# Side-chain swaps in a minibinder against a glycosyltransferase domain

The target was a glycosyltransferase subfamily 4-like N-terminal domain-containing protein from Acidobacteriota.

Target sequence: MALKGRRVLFVSYNGMLDPLGQSQVIPYLRELGKRGIFFTLLSFERAAAFESDGRARCAELRDRLGADNIDWHWLRYHQKPSLPATIYDVLSGIRYAAKLVKRNKIEMVHARSHIPATIALALKKDSPSRLSLTCADC

Starting binder: GSSGGEGSEANLSDEEMKELQKALKFALKAAPKILKAMPDGELTDEEDKKADKMIKKAAKSAQKAAKNQ

Structure prediction before any mutation:
Amino acid sequence: MALKGRRVLFVSYNGMLDPLGQSQVIPYLRELGKRGIFFTLLSFERAAAFESDGRARCAELRDRLGADNIDWHWLRYHQKPSLPATIYDVLSGIRYAAKLVKRNKIEMVHARSHIPATIALALKKDSPSRLSLTCADC
Amino acid sequence: GSSGGEGSEANLSDEEMKELQKALKFALKAAPKILKAMPDGELTDEEDKKADKMIKKAAKSAQKAAKNQ
């Protein structure tokens, strides 16, 4: 009952076109959505998602998730490992997530692992009285 | 990583985890400036471009620092 009707931002550094997103994240969000939670999902997709085949897959998945009341948004994952690339992904994630928090009136940010947790923490520090955080695998 | 499905943070060595934590600490320190560039209300395209420039600049500055690791 406490979570019914809540507007939650779920941040995933794993892409939804990838097996972990497909097998773990999406089914989890769908199940909680059946319990009345309204999810906004922000993920980081690999370069293939931004090519023609990947764009079609993303559009199809977005429509299917939308039918489940999951508002899916995604950014580019910069997979060339470097400190600056990680910082760019995190900061761009923070900026985009802040827009979604305002637009979708998010009450709670759910993060899984270190990068999404850092994004969520930045949002909490910016709006300490408005946002609750939950974190897994941190 | 070629396999985003196994998780971007999965199977990190201790050294890779240290580097990740350094990146996250820097990003968290820089975040207030990025968020200040986003006023209450809808962002214009101009405000979005300004925020993106600030992010690129922050990442570039971190790149210079990282070369001395």

All structures and outcomes here were computed by a predictive model, not measured, and real binding may differ.

Variant 1. The starting binder, the first parent, received four swaps: glutamine 21 to leucine, isoleucine 55 to alanine, alanine 59 to valine and glutamine 69 to arginine. Ile55 had rested against the target's Tyr88, Leu91 and Arg95, and Ala59 against Pro84; Gln21 grazed His114 and Gln69 had no lasting partner. The variant ranked lower. Val59 additionally reached target Ile87 and Tyr88, but Ala55 kept only Leu91. Shortening residue 55 may have cost more than enlarging residue 59 returned.

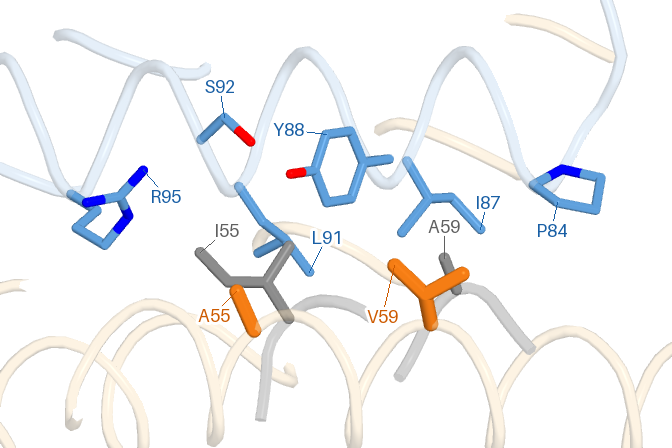
Alanine 59 to valine and isoleucine 55 to alanine near Pro84, Tyr88, Leu91 and Arg95, with old side chains gray, new ones orange and target residues blue. Only one of the repeated predictions is pictured each time, with dashes for its possible hydrogen bonds; the discussion ignores those that don't recur across predictions.

Variant 2. The swap of leucine 24 to asparagine altered a first-helix residue that lay against the target's His114, Ile115 and Thr118. Predicted binding was essentially unchanged. Asn24 touched only Thr118 but hydrogen-bonded to it, perhaps offsetting the lost nonpolar contact.

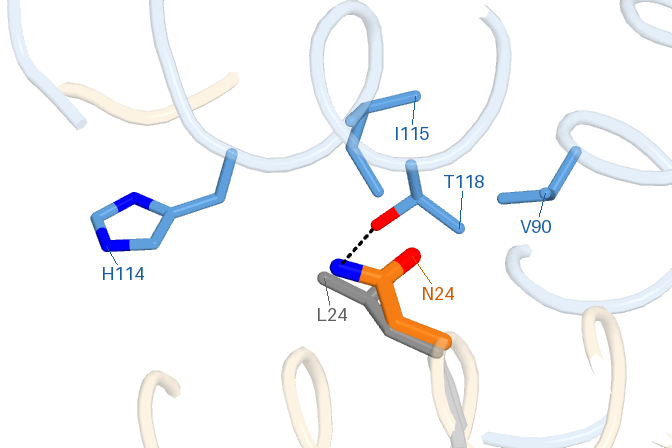
Leucine 24 to asparagine, with target His114, Ile115 and Thr118.

Variant 3. In the binder's N-terminal loop, glutamate 6 to aspartate shortened a residue with no settled partner. This variant ranked level with the parent. Asp6 formed a hydrogen bond to target Ser113 and a backbone one to Asn14, but bonds from a presumably mobile loop may be worth little.

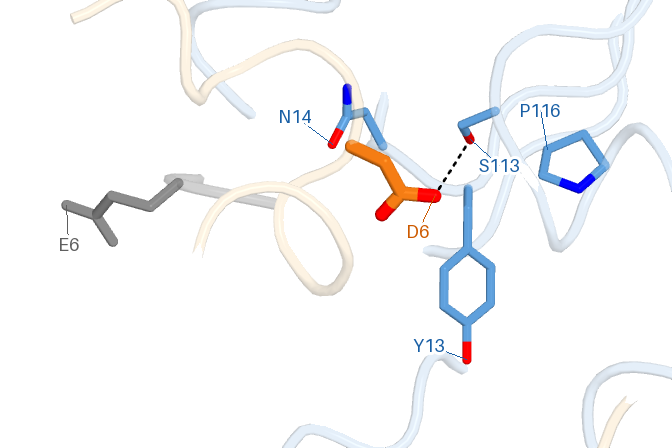
Glutamate 6 to aspartate near target Asn14 and Ser113, with the parent overlaid on the variant's pose.

Variant 4. On the second helix, alanine 58 to phenylalanine enlarged a residue that only brushed target Leu91. The ranking hardly moved. The ring settled against Leu91, while binder Met17 left target His114 and binder Asp48 lost its backbone hydrogen bond to Arg95, so gains and losses may have canceled.

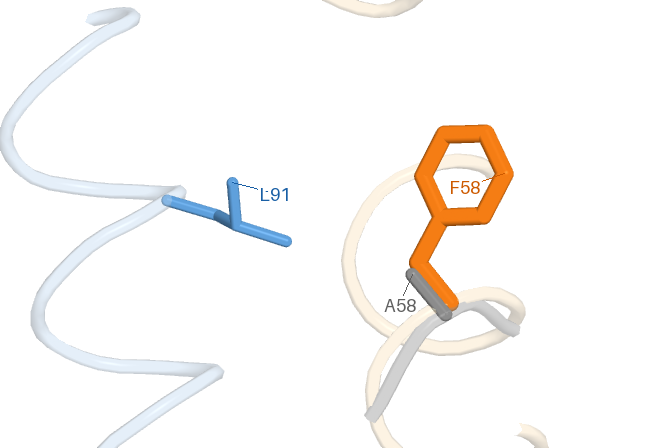
Alanine 58 to phenylalanine beside target Leu91.

Variant 5. The swaps were glycine 4 to glutamate, glutamate 9 to lysine, alanine 23 to phenylalanine and alanine 31 to serine. Glu9 had hydrogen-bonded to the target's Ser113 and His114 and to the backbone of His114 and Ile115. Ala23 fitted against Leu83, Thr86 and Ile87, Ala31 met Ile94, and Gly4 made only glancing contacts. Binding was predicted to weaken sharply, and the binder could not be placed reliably. Lysine cannot accept hydrogen bonds as glutamate does, and a ring might crowd position 23, but neither effect was isolated.

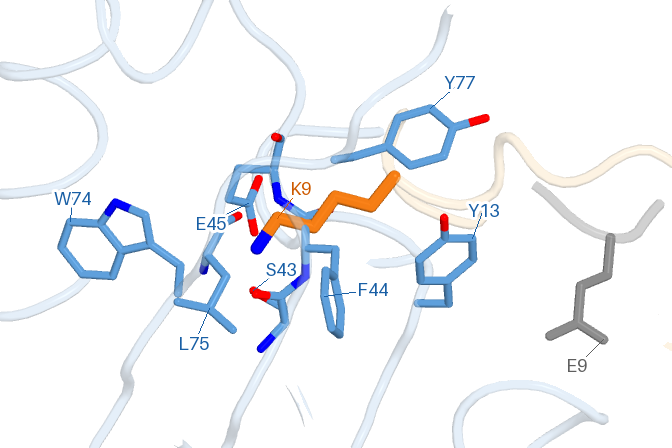
Glutamate 9 to lysine, overlaid on the parent's pose, with target Tyr13, Glu45, Trp74 and Tyr77.

Variant 6. Changing glutamate 19 to glutamine removed a charge from a first-helix residue that skimmed target Leu83. It made no appreciable difference to the ranking. Gln19 was just as peripheral, suggesting that the charge mattered little.

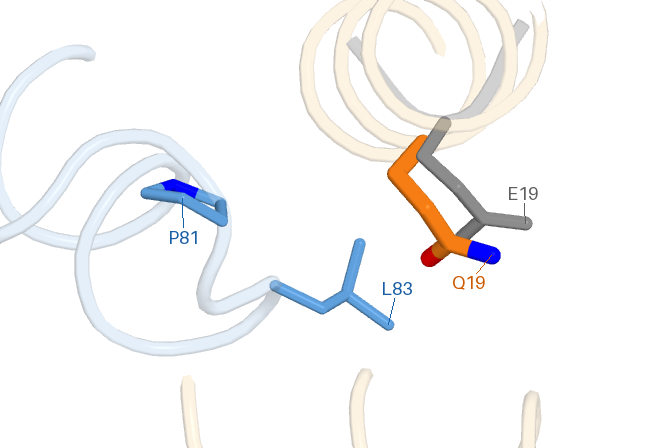
Glutamate 19 to glutamine near target Pro81 and Leu83.

Variant 7. The single swap isoleucine 55 to glutamate put an acid where a branched hydrocarbon had met the target's Tyr88, Leu91 and Arg95. It was predicted to strengthen binding greatly, and this variant became the parent. Glu55 still lay against Tyr88 and Leu91, added Ser92 and formed a salt bridge with Arg95. Its methylene groups probably preserved the packing while its carboxylate paired with the arginine. The gain came despite lost contacts elsewhere, including binder Asp40's salt bridge to target Lys102.

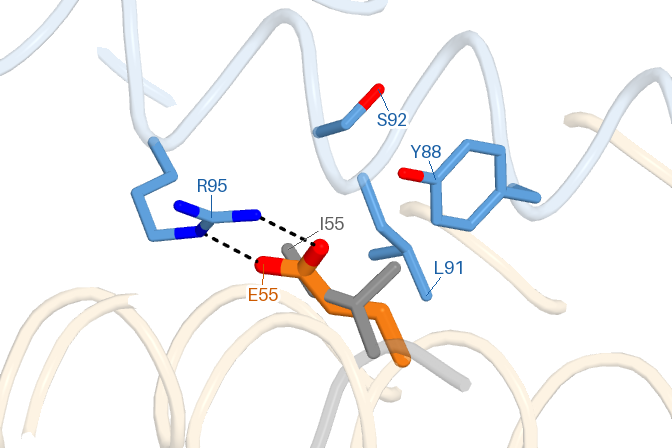
Isoleucine 55 to glutamate among target Tyr88, Leu91, Ser92 and Arg95.

Variant 8. The Glu55 parent received glycine 4 to serine, leucine 20 to isoleucine, leucine 24 to valine and lysine 56 to glutamate. Both leucines had touched the target's His114 and Ile115, with Leu24 also reaching Thr118; Lys56 lay along Tyr88, and Gly4 was free. The result ranked much lower. Ile20 retained only Ile115 and Val24 only Thr118, while Glu56 stayed on Tyr88. Beta-branched residues suit helices less well than leucine and may have loosened this patch, although lost contacts at position 24 had been tolerated with asparagine.

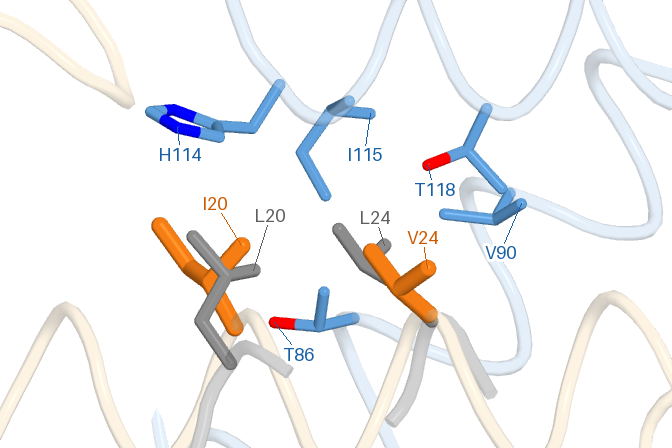
Leucine 24 to valine and leucine 20 to isoleucine, facing target His114, Ile115 and Thr118.

Variant 9. This variant combined glutamate 9 to alanine, isoleucine 34 to phenylalanine, aspartate 48 to glutamate and alanine 51 to asparagine. Glu9 had bonded to the target's Ser113 to Ile115 stretch. Ile34, Asp48 and Ala51 all met target Arg95, with Ile34 also touching Leu91 and Asp48 also pairing with Lys99. Predicted binding fell steeply, and no dependable arrangement of the complex emerged. Alanine cannot make Glu9's side-chain hydrogen bonds, though disturbance around Arg95 could equally have been responsible.

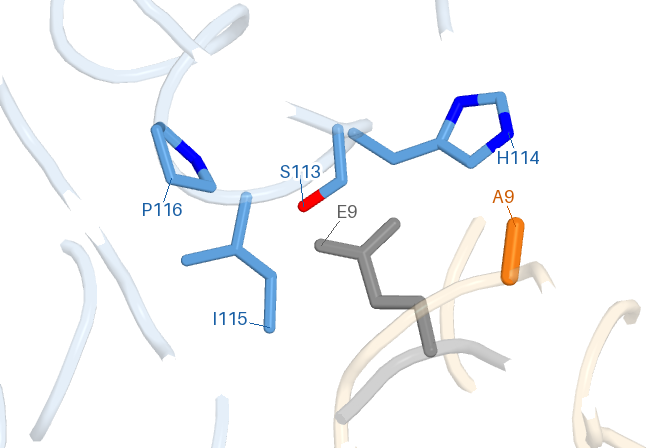
Glutamate 9 to alanine, with target Ser113, His114, Ile115 and Pro116.

Variant 10. With glutamine 21 to methionine, a first-helix residue at the fringe of target His114 became nonpolar. The swap was predicted to weaken binding. Met21 made fuller contact with His114, but binder Leu20 lost its own, so the methionine may merely have displaced a neighbor.

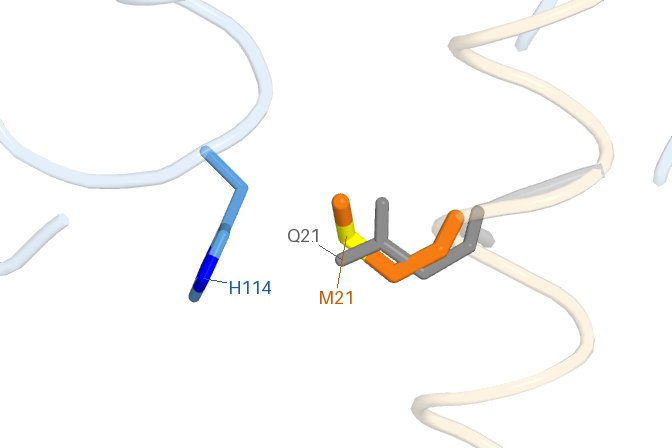
Glutamine 21 to methionine beside target His114.

Variant 11. Four swaps came together: glutamate 6 to serine, lysine 22 to tyrosine, alanine 27 to leucine and aspartate 52 to leucine. Glu6 had been unengaged and Lys22 marginally touched target Leu83. Ala27 sat against the target's Val90 and Leu91, and Asp52 hydrogen-bonded to Tyr88 and paired with Arg95. The variant ranked far lower, with its position on the target left uncertain. Leucine could supply neither polar bond at 52 and may have been too large at 27.

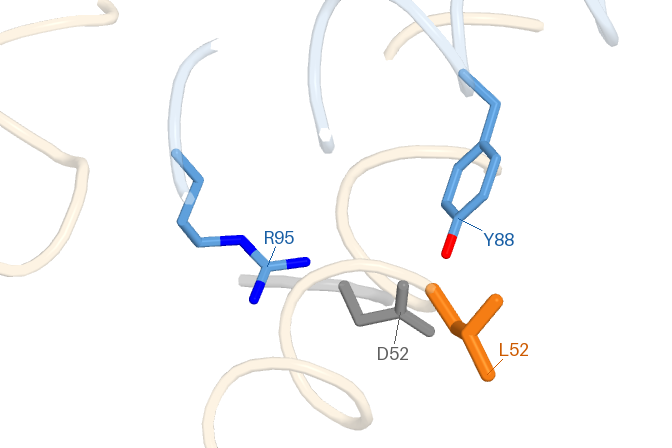
Aspartate 52 to leucine, overlaid on the parent's pose, with target Tyr88 and Arg95.

Variant 12. The swap isoleucine 34 to leucine moved a branch in a first-helix side chain touching the target's Leu91 and Arg95. Predicted binding stayed about the same. Leu34 kept both partners, so either isomer appeared to fit.

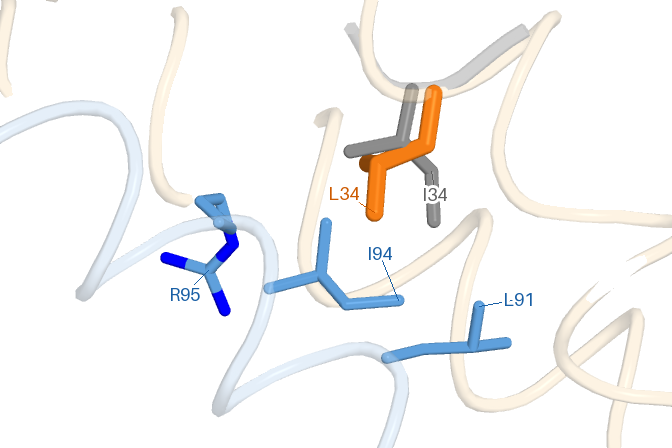
Isoleucine 34 to leucine near target Leu91, Ile94 and Arg95.

Variant 13. Here the swaps were glycine 4 to alanine, alanine 27 to arginine, alanine 59 to leucine and alanine 62 to aspartate. Ala27 had faced the target's Val90 and Leu91, and Ala59 its Pro84 and Ile87; Ala62 grazed Leu83 and Ile87, and Gly4 had no regular contact. The ranking dropped a long way, and the binder adopted a different pose. Arg27 now bonded to target Gln24 and Asp137 but lay near the like-charged Arg112, and Leu59 also met Asp137. The original nonpolar face probably could not accommodate the added bulk and charge.

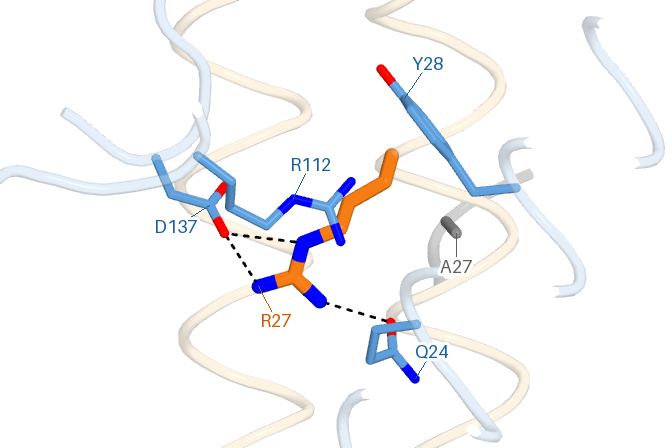
Alanine 27 to arginine with target Gln24, Tyr28, Arg112 and Asp137, the parent overlaid on the variant's pose.

Variant 14. On the second helix, alanine 51 to glutamine lengthened a residue resting against target Arg95. This swap alone was predicted to weaken binding greatly. Gln51 still touched Arg95, but binder Asp48 lost its salt bridge to Lys99, and binder Leu20 and Ile34 slipped off His114 and Leu91, respectively. An amide may be poorly suited to this spot, although the contacts did not explain so large a drop.

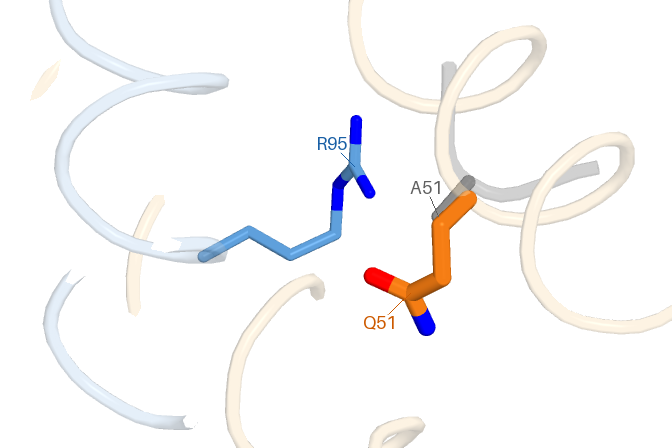
Alanine 51 to glutamine beside target Arg95.

Variant 15. The parent was given glutamate 6 to serine, serine 8 to asparagine, glutamate 55 to methionine and glutamine 63 to glutamate. Glu55 had formed a salt bridge with target Arg95, Ser8 had a backbone hydrogen bond to Asn14, Gln63 touched Pro84, and Glu6 was free. The combination ranked far below the parent. Asn8 added hydrogen bonds to target Tyr13 and Arg46, and Glu63 stayed on Pro84. Met55 kept the same neighbors but could not form the salt bridge, a likely cause given variant 7.

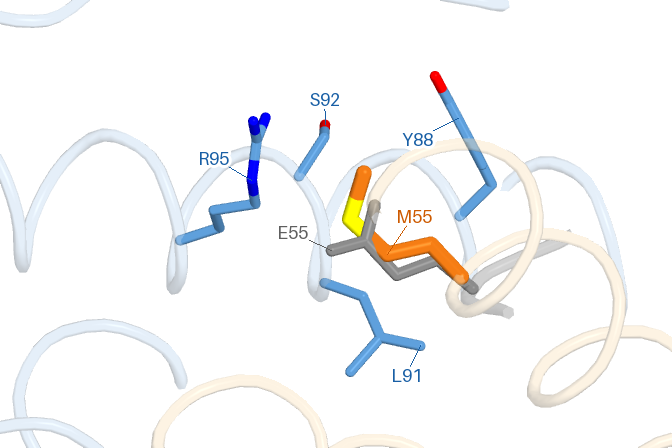
Glutamate 55 to methionine among target Tyr88, Leu91, Ser92 and Arg95.

Variant 16. The swaps were proline 39 to leucine, leucine 43 to phenylalanine, aspartate 48 to asparagine and aspartate 52 to valine. In the loop between the helices, Pro39 had a backbone hydrogen bond to target Lys102 and Leu43 touched Arg95. Both aspartates paired with Arg95, Asp48 also with Lys99, and Asp52 hydrogen-bonded to Tyr88. A large loss of binding was predicted, without a trustworthy pose. Removing two acids from this basic patch was a plausible cause, as was reshaping the loop.

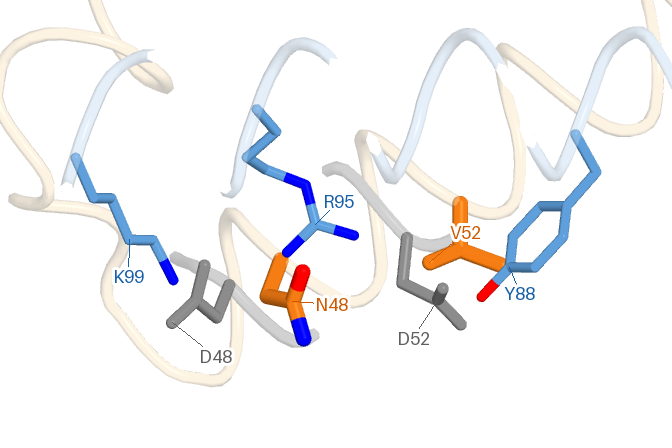
Aspartate 52 to valine and aspartate 48 to asparagine, overlaid on the parent's pose, with target Tyr88, Arg95 and Lys99.

Variant 17. This variant carried glycine 1 to asparagine, glutamate 6 to aspartate, leucine 43 to glutamate and alanine 51 to leucine. Leu43 and Ala51 had both lain against target Arg95, while Gly1 and Glu6 lacked stable partners. It ranked higher and replaced the parent. Glu43 formed salt bridges with the target's Arg95 and Lys99, although binder Asp48 no longer paired with Lys99, nor Asp52 with Arg95. Leu51 stayed against Arg95, so size alone was unlikely to explain the glutamine result. Asn1 and Asp6 only brushed target Pro19 and Arg46, respectively. The new acid at 43 may have helped most, but it was never tested alone.

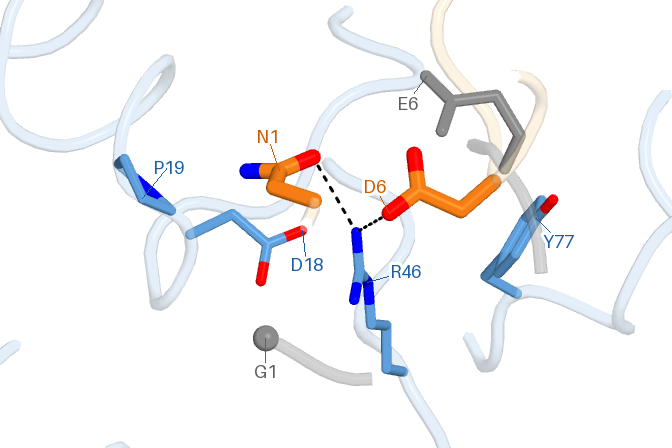
Glutamate 6 to aspartate and glycine 1 to asparagine near target Asp18, Pro19, Arg46 and Tyr77.

Variant 17 was the best design overall. It carried Asn1, Asp6, Glu43, Leu51 and Glu55, ranked far above the starting binder and had a confidently predicted interface.

Final binder: NSSGGDGSEANLSDEEMKELQKALKFALKAAPKILKAMPDGEETDEEDKKLDKMEKKAAKSAQKAAKNQ

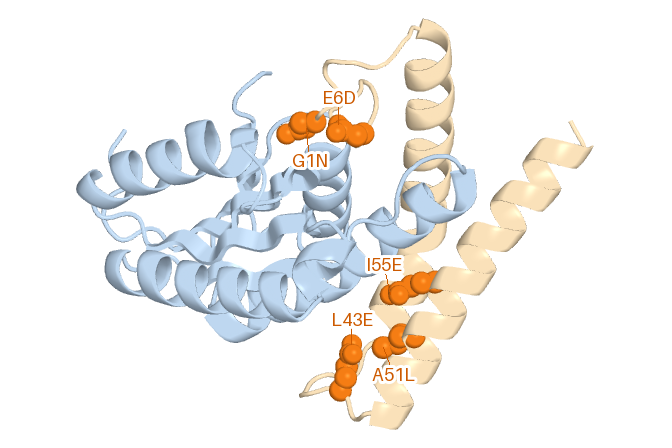
The final complex, with the target pale blue, the binder pale orange and side chains that differ from the start as orange spheres.

The predictions favored acids around the target's Arg95 and Lys99. The clearest case was glutamate at binder position 55, which combined a salt bridge with packing against Tyr88 and Leu91. Glu43 and Asp48 completed the acidic cluster, and Asp52 hydrogen-bonded to Tyr88. Nearby, the favored designs had alanine or leucine at position 51 and tolerated isoleucine or leucine at 34.

Along the target's nonpolar face, from Leu83 to Ile94, the favored designs kept small alanines at binder positions 23, 27, 30, 31 and 59. Binder Leu20, Leu24 and Leu28 covered the surface from His114 to Ala122, though asparagine was tolerated at 24, and Glu9 supplied hydrogen bonds to Ser113, His114 and Ile115.

The predictions disfavored glutamine at binder position 51 and methionine at 21, each tested singly. On the weaker evidence of combined swaps, they also argued against bulk at 23 or 27, beta-branching at 20 and 24, and removing the acids at 9, 48, 52 or 55.